# A nanobody against a Planctomycetota sigma factor

The starting design is a 113-residue nanobody that sits against a mostly helical surface of a Sigma-70 family RNA polymerase sigma factor from Planctomycetota.

Target sequence: MQTHDWQVIVREYGPLVWQTAYRLLPNHADAADCFQETFLTALELSRRQQVRNLPGLLVRLATTRAIDRLRQKNRRSRSEPSDEEPQATGADPLDQLEAEDLAIQLREAIADLPAQEAKVFCLRYLSELSYRQIARELQIGISAVGVSLHRAKARLRQSLAQTTVSSEVSDEQRR

Starting nanobody: DVQLQASGGGSVQAGGSLRLSCVASQNISSNAVMGWYRQVPGSQRERVALILLFLAKYAGSVEGRFTISRDNAKNSIYLQMNNLKPEDSAVYYCRAYIGGDYWGQGTQVTVSS

The predicted pose of the binder on its target:
Amino acid sequence: MQTHDWQVIVREYGPLVWQTAYRLLPNHADAADCFQETFLTALELSRRQQVRNLPGLLVRLATTRAIDRLRQKNRRSRSEPSDEEPQATGADPLDQLEAEDLAIQLREAIADLPAQEAKVFCLRYLSELSYRQIARELQIGISAVGVSLHRAKARLRQSLAQTTVSSEVSDEQRR
Amino acid sequence: DVQLQASGGGSVQAGGSLRLSCVASQNISSNAVMGWYRQVPGSQRERVALILLFLAKYAGSVEGRFTISRDNAKNSIYLQMNNLKPEDSAVYYCRAYIGGDYWGQGTQVTVSS
Repeated sequence: MQTHDWQVIVREYGPLVWQTAYRLLPNHADAADCFQETFLTALELSRRQQVRNLPGLLVRLATTRAIDRLRQKNRRSRSEPSDEEPQATGADPLDQLEAEDLAIQLREAIADLPAQEAKVFCLRYLSELSYRQIARELQIGISAVGVSLHRAKARLRQSLAQTTVSSEVSDEQRR
Repeated sequence: DVQLQASGGGSVQAGGSLRLSCVASQNISSNAVMGWYRQVPGSQRERVALILLFLAKYAGSVEGRFTISRDNAKNSIYLQMNNLKPEDSAVYYCRAYIGGDYWGQGTQVTVSS
């Protein structure tokens, strides 16, 4: 075993992994699954190779798993055709906050990004890794990090602008 | 426990400008939602602007006149208020969602005709 005590590692880095998972999966069960799988995968990798940047590896694994789960949930909600079967919702009538709506819209927009764009964006803006750290963790060029970020930001701005308007009331040419 | 301090209020004539600042007592993650709210006595607080990362939303009554911005290095958000109207007179509050819901103390804005 190449690591000394994974119980200590989980205690030390558990909060980082939990925070990484929960900001994309604000559901305790989903975040807990992401948390557990992240540490199990990191343990398996550490048995086969020396891990030089454990916090970076953990953040990458948690981010990747959380994005995959987020995309899976987003595809499921879209596979329901039309309004044939209404779903009971626990809609929060007046304790819904505008801040919660914005965060939900962002997570949905992230789920619609191409996989590399989603990973690069989340590592940069949610986990605050440098371009060089992202390039190293994802094994891509630094210029590819920049291109992916540019494209992700453009898609997110467009997606959130459409969601905020909620309808195409008027063309921008009329204004 | 996060403390938020809002400042920059004051009195101006209609058409004038003010810039509000809100400083957090500790580092706030760039993915936290922050915003500005305002309250006229006898009314409920209303949302003025929200910011998440580089994305901003505004109340319709202030869109085009107000700009929210964020400086993560200073743990601060700002509200640039241009073309102020008497209807903008209120106590302005900053708010942060950081695992909990935190409010700053208000700063008074008074716009005279």

Numbering runs sequentially along each chain and follows no antibody scheme. The binder's CDR2 loop supplies a hydrophobic cluster, L50, L52, L53, F54 and L55, which covers target residues including L102, L106, F121, Y125 and L160. CDR1 reaches the target's R23, A99 and E128, while Y97 in CDR3 also rests on target A99. All structures and outcomes here are computed, and none has been checked by experiment.

Each mutant is made from, and compared with, the best design so far, called the baseline.

## Polar contacts in CDR1 and CDR2

Binder S30 hydrogen-bonds to the target's E128 and Y125 backbone. Does S30Y leave binding unchanged?

Yes, predicted binding is about the same, and the baseline stays. The tyrosine lies against the same two residues, and the pose shifts, gaining and losing contacts elsewhere. Ring packing may roughly repay the lost hydrogen bonds.

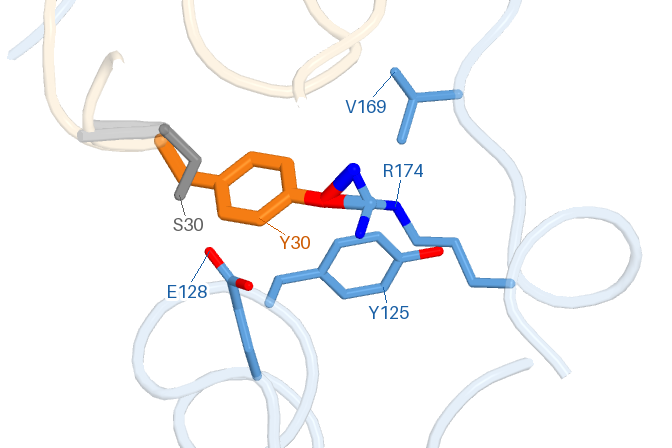
S30Y near target Y125 and E128, with the old side chain overlaid in gray, the new one in orange and target residues in blue. Each close-up shows one of several predicted models, with close polar atoms joined by dashes; only those that persist from model to model count as bonds in the text.

Binder K57 touches target L102 and hydrogen-bonds to Q105. Is K57F favourable or unfavourable for binding?

Strongly favourable in the prediction, and this mutant becomes the baseline. The phenylalanine meets target L102 and L160. As the pose adjusts, binder L53 gains target L106 and binder Y97 gains target E100. A patch of leucines probably suits a nonpolar ring better than a charged side chain.

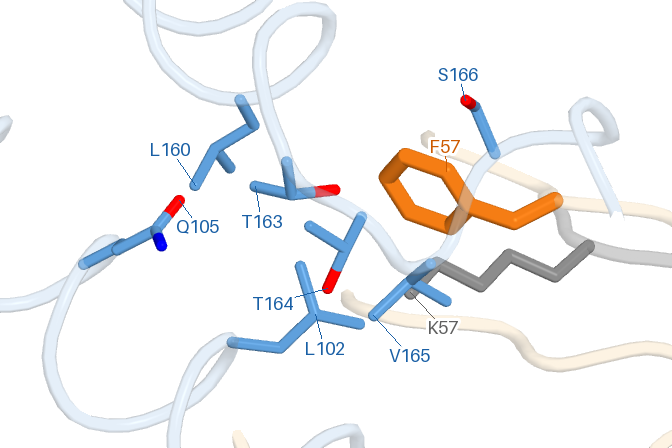
K57F beside target L102, Q105 and L160.

Binder S30 now bonds to the backbone of target Y125, and binder F57 lies against target L102 and L160. Is the interaction likely to be reinforced by S30F together with F57K?

No, it is predicted to be badly undermined. F30 contacts target Y125 and E128, while K57 trades the leucines for target T164. The shifted pose also forms a salt bridge from binder R95 to target D95. Given the previous mutant, losing F57 is the likelier cause, though S30F is not tested alone.

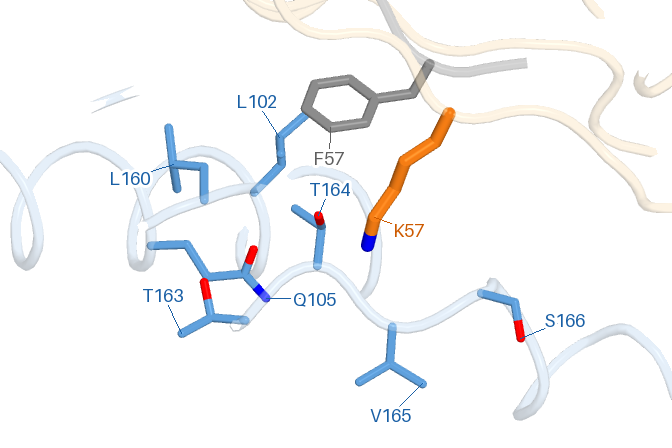
F57K near target L102, L160 and T164.

## CDR3 and the CDR2 cluster

Binder D101, in CDR3, has no steady contact with the target. Does binding get worse or better with D101L?

Worse, by the prediction. The pose moves, and the leucine only grazes target D92. It may simply add greasy surface with nowhere to bury it.

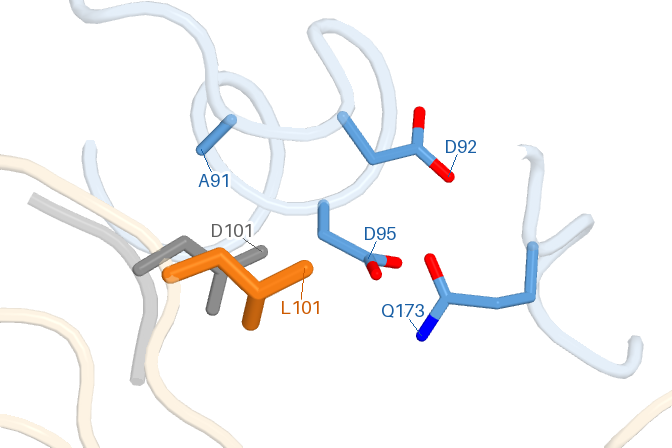
D101L near target D92 and D95, with the old binder overlaid on the new pose.

Binder L50 brushes target L102, while binder F54 nestles among target F121, Y125, K153 and R157. Is the mutant carrying L50H and F54L predicted to improve on the baseline?

No, it is a large step backward. No reliable pose emerges, so its contacts cannot be described. Either a more polar residue at 50 or the missing ring at 54 could disrupt the cluster, and this pair does not separate them.

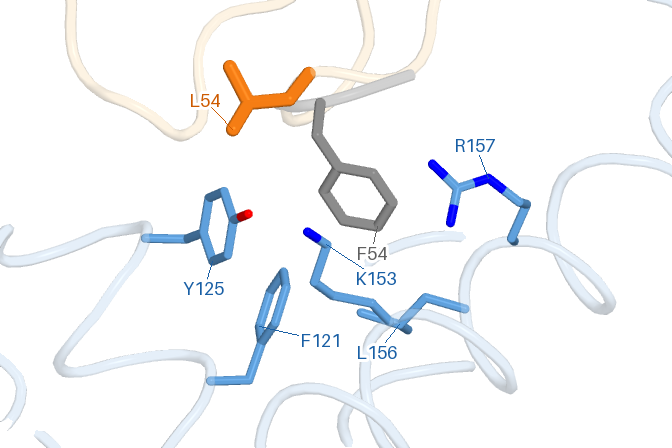
F54L laid onto the earlier pose, among target F121, Y125, K153 and R157.

Binder F57 still rests on target L102 and L160. Is F57Q positive, negative or null for affinity?

Negative, as modelled. Glutamine keeps the contact with target L102 and bonds to Q105 but gives up L160, and binder S30 loses its bond to the target backbone. As with lysine, a hydrogen bond seems a poor substitute for the ring's packing.

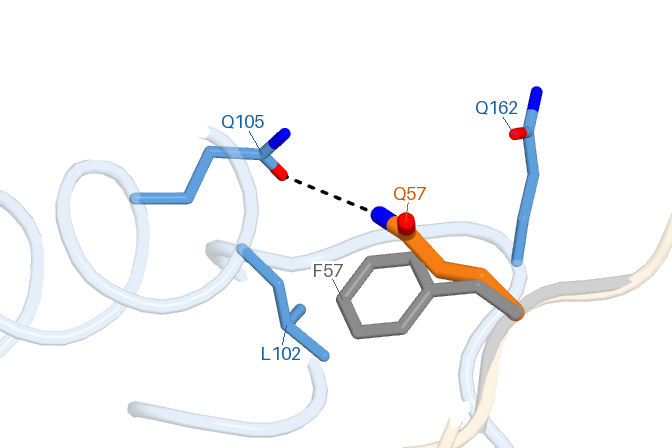
F57Q beside target L102 and Q105, with the old binder overlaid on the new pose.

## CDR1 and the aromatic residues of CDR2

Binder S29 makes only glancing contact with target R23. Does S29D leave binding unchanged?

No, predicted binding goes down. Yet the aspartate forms a salt bridge with target R23 and a hydrogen bond with Q19, so the contacts do not explain the loss. Stripping water from the new charge may cost more than these bonds return.

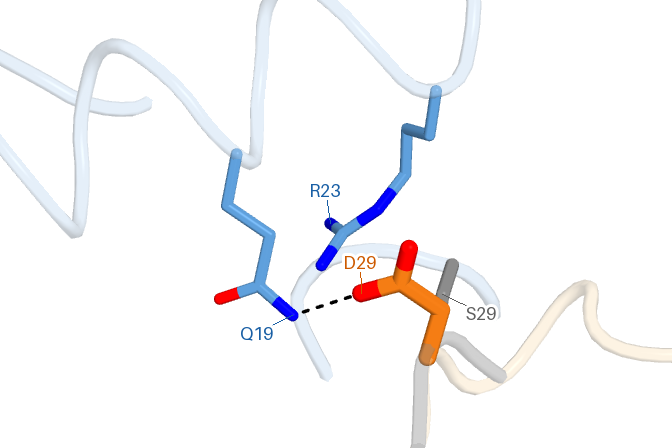
S29D beside target Q19 and R23.

The ring of binder F54 contacts target F121, Y125, K153 and R157. Is F54E favourable or unfavourable?

Strongly unfavourable for predicted binding. The mutant has no dependable placement on the target. Although the target's lysine and arginine might seem to invite an acid, their long hydrocarbon stems probably serve here as walls of a nonpolar pocket.

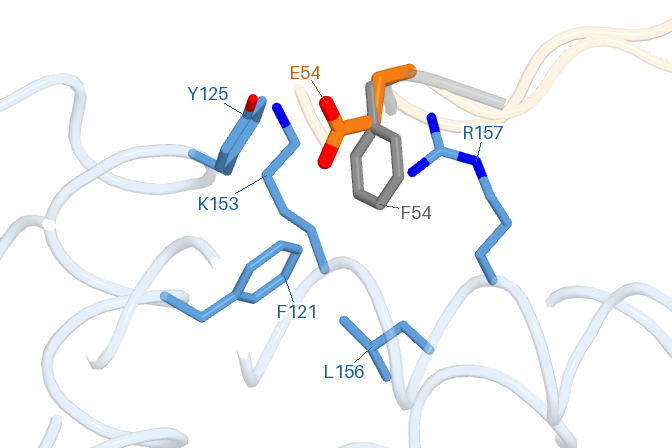
F54E laid onto the earlier pose, among target F121, Y125, K153 and R157.

Is the interaction likely to be reinforced by S29W, which replaces the binder serine that skims target R23?

No, it is predicted to stay much as it is, and the change is not kept. The pose shifts, but the tryptophan finds no lasting partner, which suggests that its bulk goes unused.

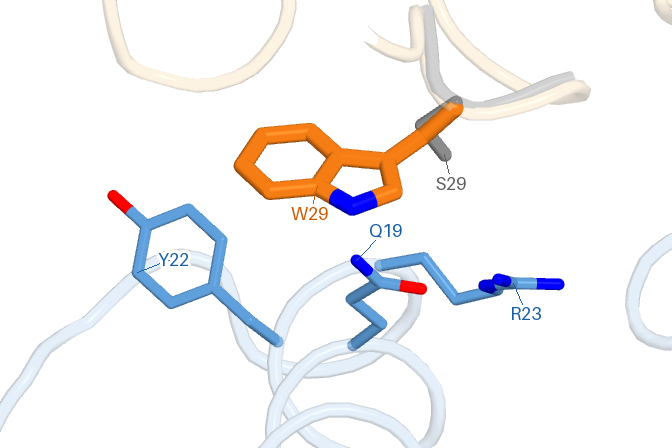
S29W near target Q19, Y22 and R23.

Binder V33 sits against target A99 and L102. Does binding get worse or better with V33I?

It is expected to get worse. Isoleucine keeps both contacts and adds target A103, with a shift in pose. The extra methyl group may crowd an already close fit against the helix, so an added contact need not be a gain.

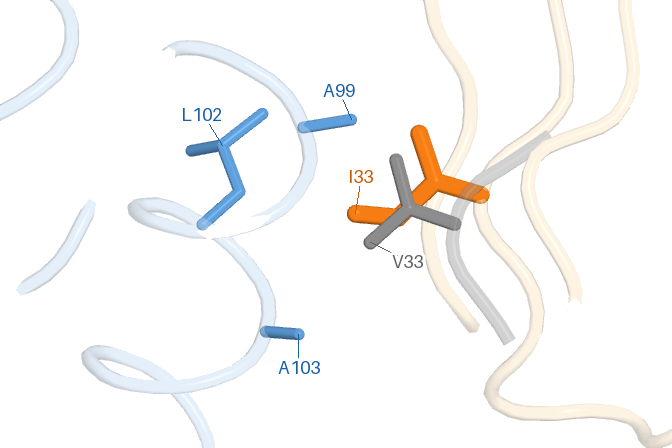
V33I against target A99, L102 and A103.

Is F54N, which puts an amide in place of the binder ring held by target F121, Y125, K153 and R157, predicted to improve on the baseline?

No, it falls far behind, and no trustworthy pose results. Asparagine is uncharged, so the earlier trouble with glutamate probably goes beyond charge: both lack a broad nonpolar face.

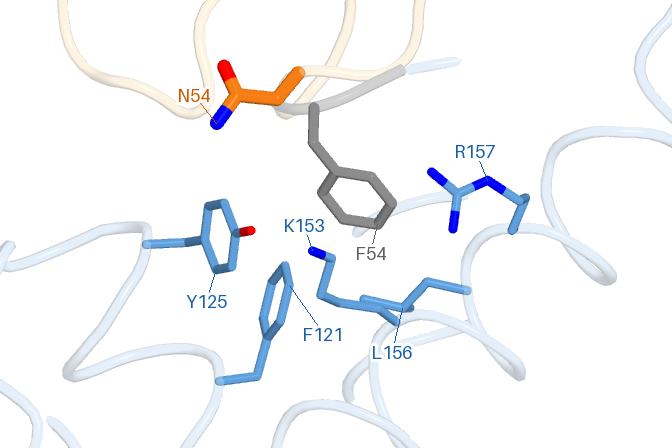
F54N laid onto the earlier pose, among target F121, Y125, K153 and R157.

Binder N31 touches target R23 and L126 and bonds to the R23 backbone, while binder Y58 just reaches target S167. Are N31I and Y58F together positive, negative or null for affinity?

Positive in the prediction, and both join K57F in the baseline. In the adjusted pose, I31 loses the hydrogen bond, keeps both neighbours and adds target L106. F58 has no stable target contact. Extending the hydrophobic cluster through I31 is a plausible reason, but neither change is tested alone.

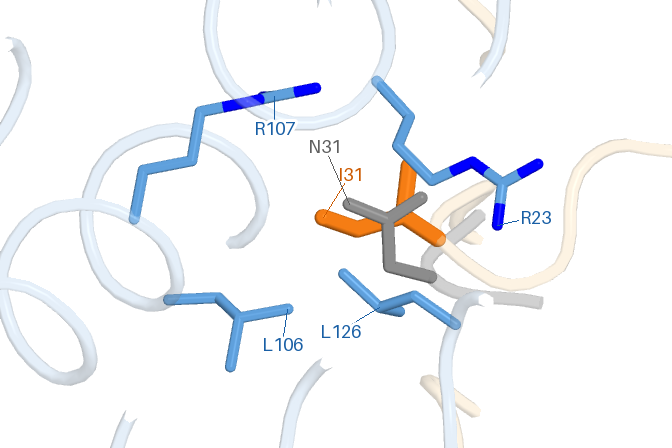
N31I among target R23, L106, R107 and L126.

In this baseline, binder F57 contacts target L97, L102 and T164. Does F57L leave binding unchanged?

No, computed binding drops sharply. The pose moves, and leucine exchanges those partners for target T163. Being hydrophobic is apparently not enough, and the ring's reach or flat shape may matter too.

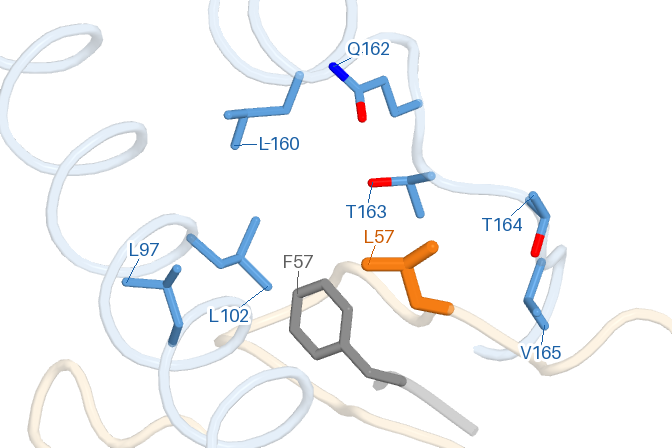
F57L near target L97, L102, T163 and T164.

Binder F54 now touches target L156 as well as F121, Y125, K153 and R157. Is F54S favourable or unfavourable for binding?

Highly unfavourable, as modelled, and the binder can no longer be placed with confidence. A small polar serine would presumably leave most of the pocket empty.

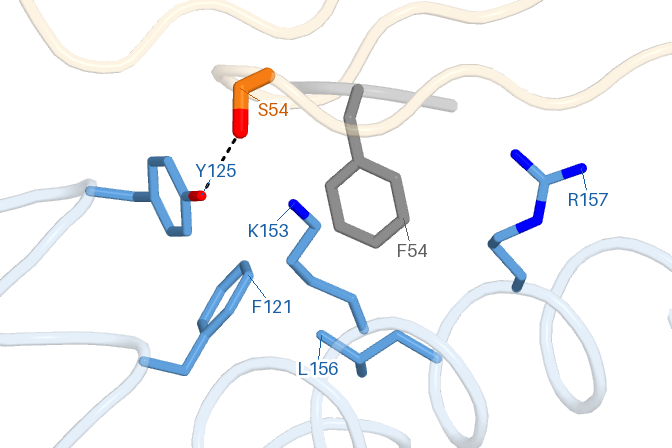
F54S with target F121, Y125, K153, L156 and R157.

## The CDR1 serines

Binder S30 at this point only brushes target R23, Y125 and L126. Is the interaction likely to be reinforced by S30G?

Yes, the prediction has it reinforced, and the change enters the baseline. Glycine itself merely grazes target R23 and L126, but the pose shifts and binder I31 gains target A103. Glycine's backbone freedom may let the loop seat that neighbour better.

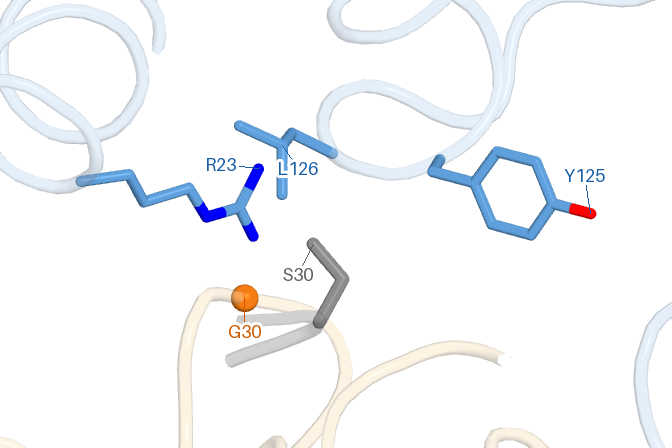
S30G near target R23, Y125 and L126.

Binder S29 now hydrogen-bonds to target E128. Does binding get worse or better with S29A?

Most likely neither: predicted binding is about equal, so serine stays. Alanine loses the bond and lightly touches target R23 and E128, suggesting that this bond contributes little.

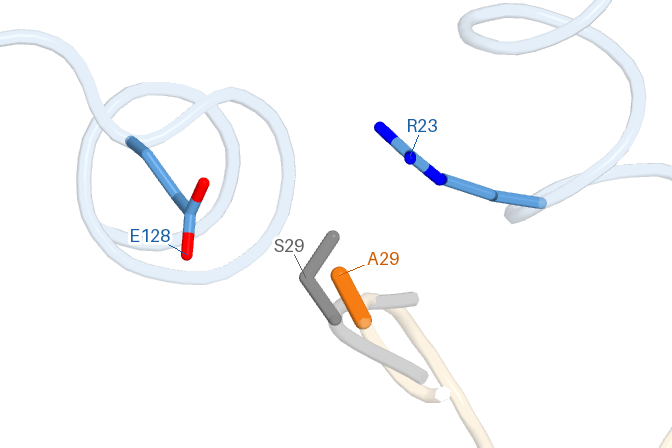
S29A near target R23 and E128.

## The whole interface

The best design carries S30G, N31I, K57F and Y58F. It is predicted to bind far better than the start, with a confidently modelled interface.

Final nanobody: DVQLQASGGGSVQAGGSLRLSCVASQNISGIAVMGWYRQVPGSQRERVALILLFLAFFAGSVEGRFTISRDNAKNSIYLQMNNLKPEDSAVYYCRAYIGGDYWGQGTQVTVSS

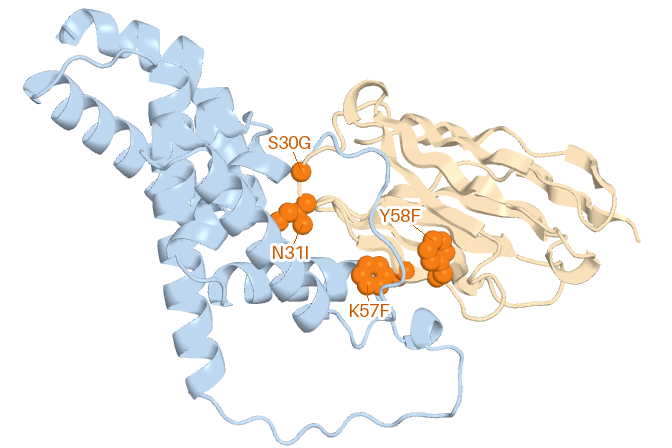
The final complex, with the target in pale blue, the binder in pale orange and side chains that differ from the start as orange spheres.

What does this target want from a binder?

Above all, the predictions favour two phenylalanines in CDR2. Binder F54 occupies the pocket formed by target F121, Y125, K153, L156 and R157, and binder F57 covers target L97, L102 and T164. Binder L52, L53 and L55 fill out this nonpolar surface, and framework R47 forms a salt bridge with target E98, though none of these four is varied.

In CDR1, the predictions favour glycine at 30, valine over isoleucine at 33, and a hydrophobic isoleucine at 31, whose benefit is seen only alongside F58. Position 29 tolerates serine, alanine or tryptophan.

They argue against polar or charged residues at binder 54 and 57, leucine in place of the ring at 57, the L50H and F54L pair, aspartate at 29 and leucine at 101. Overall, they favour well-fitted nonpolar packing over additional hydrogen bonds or salt bridges.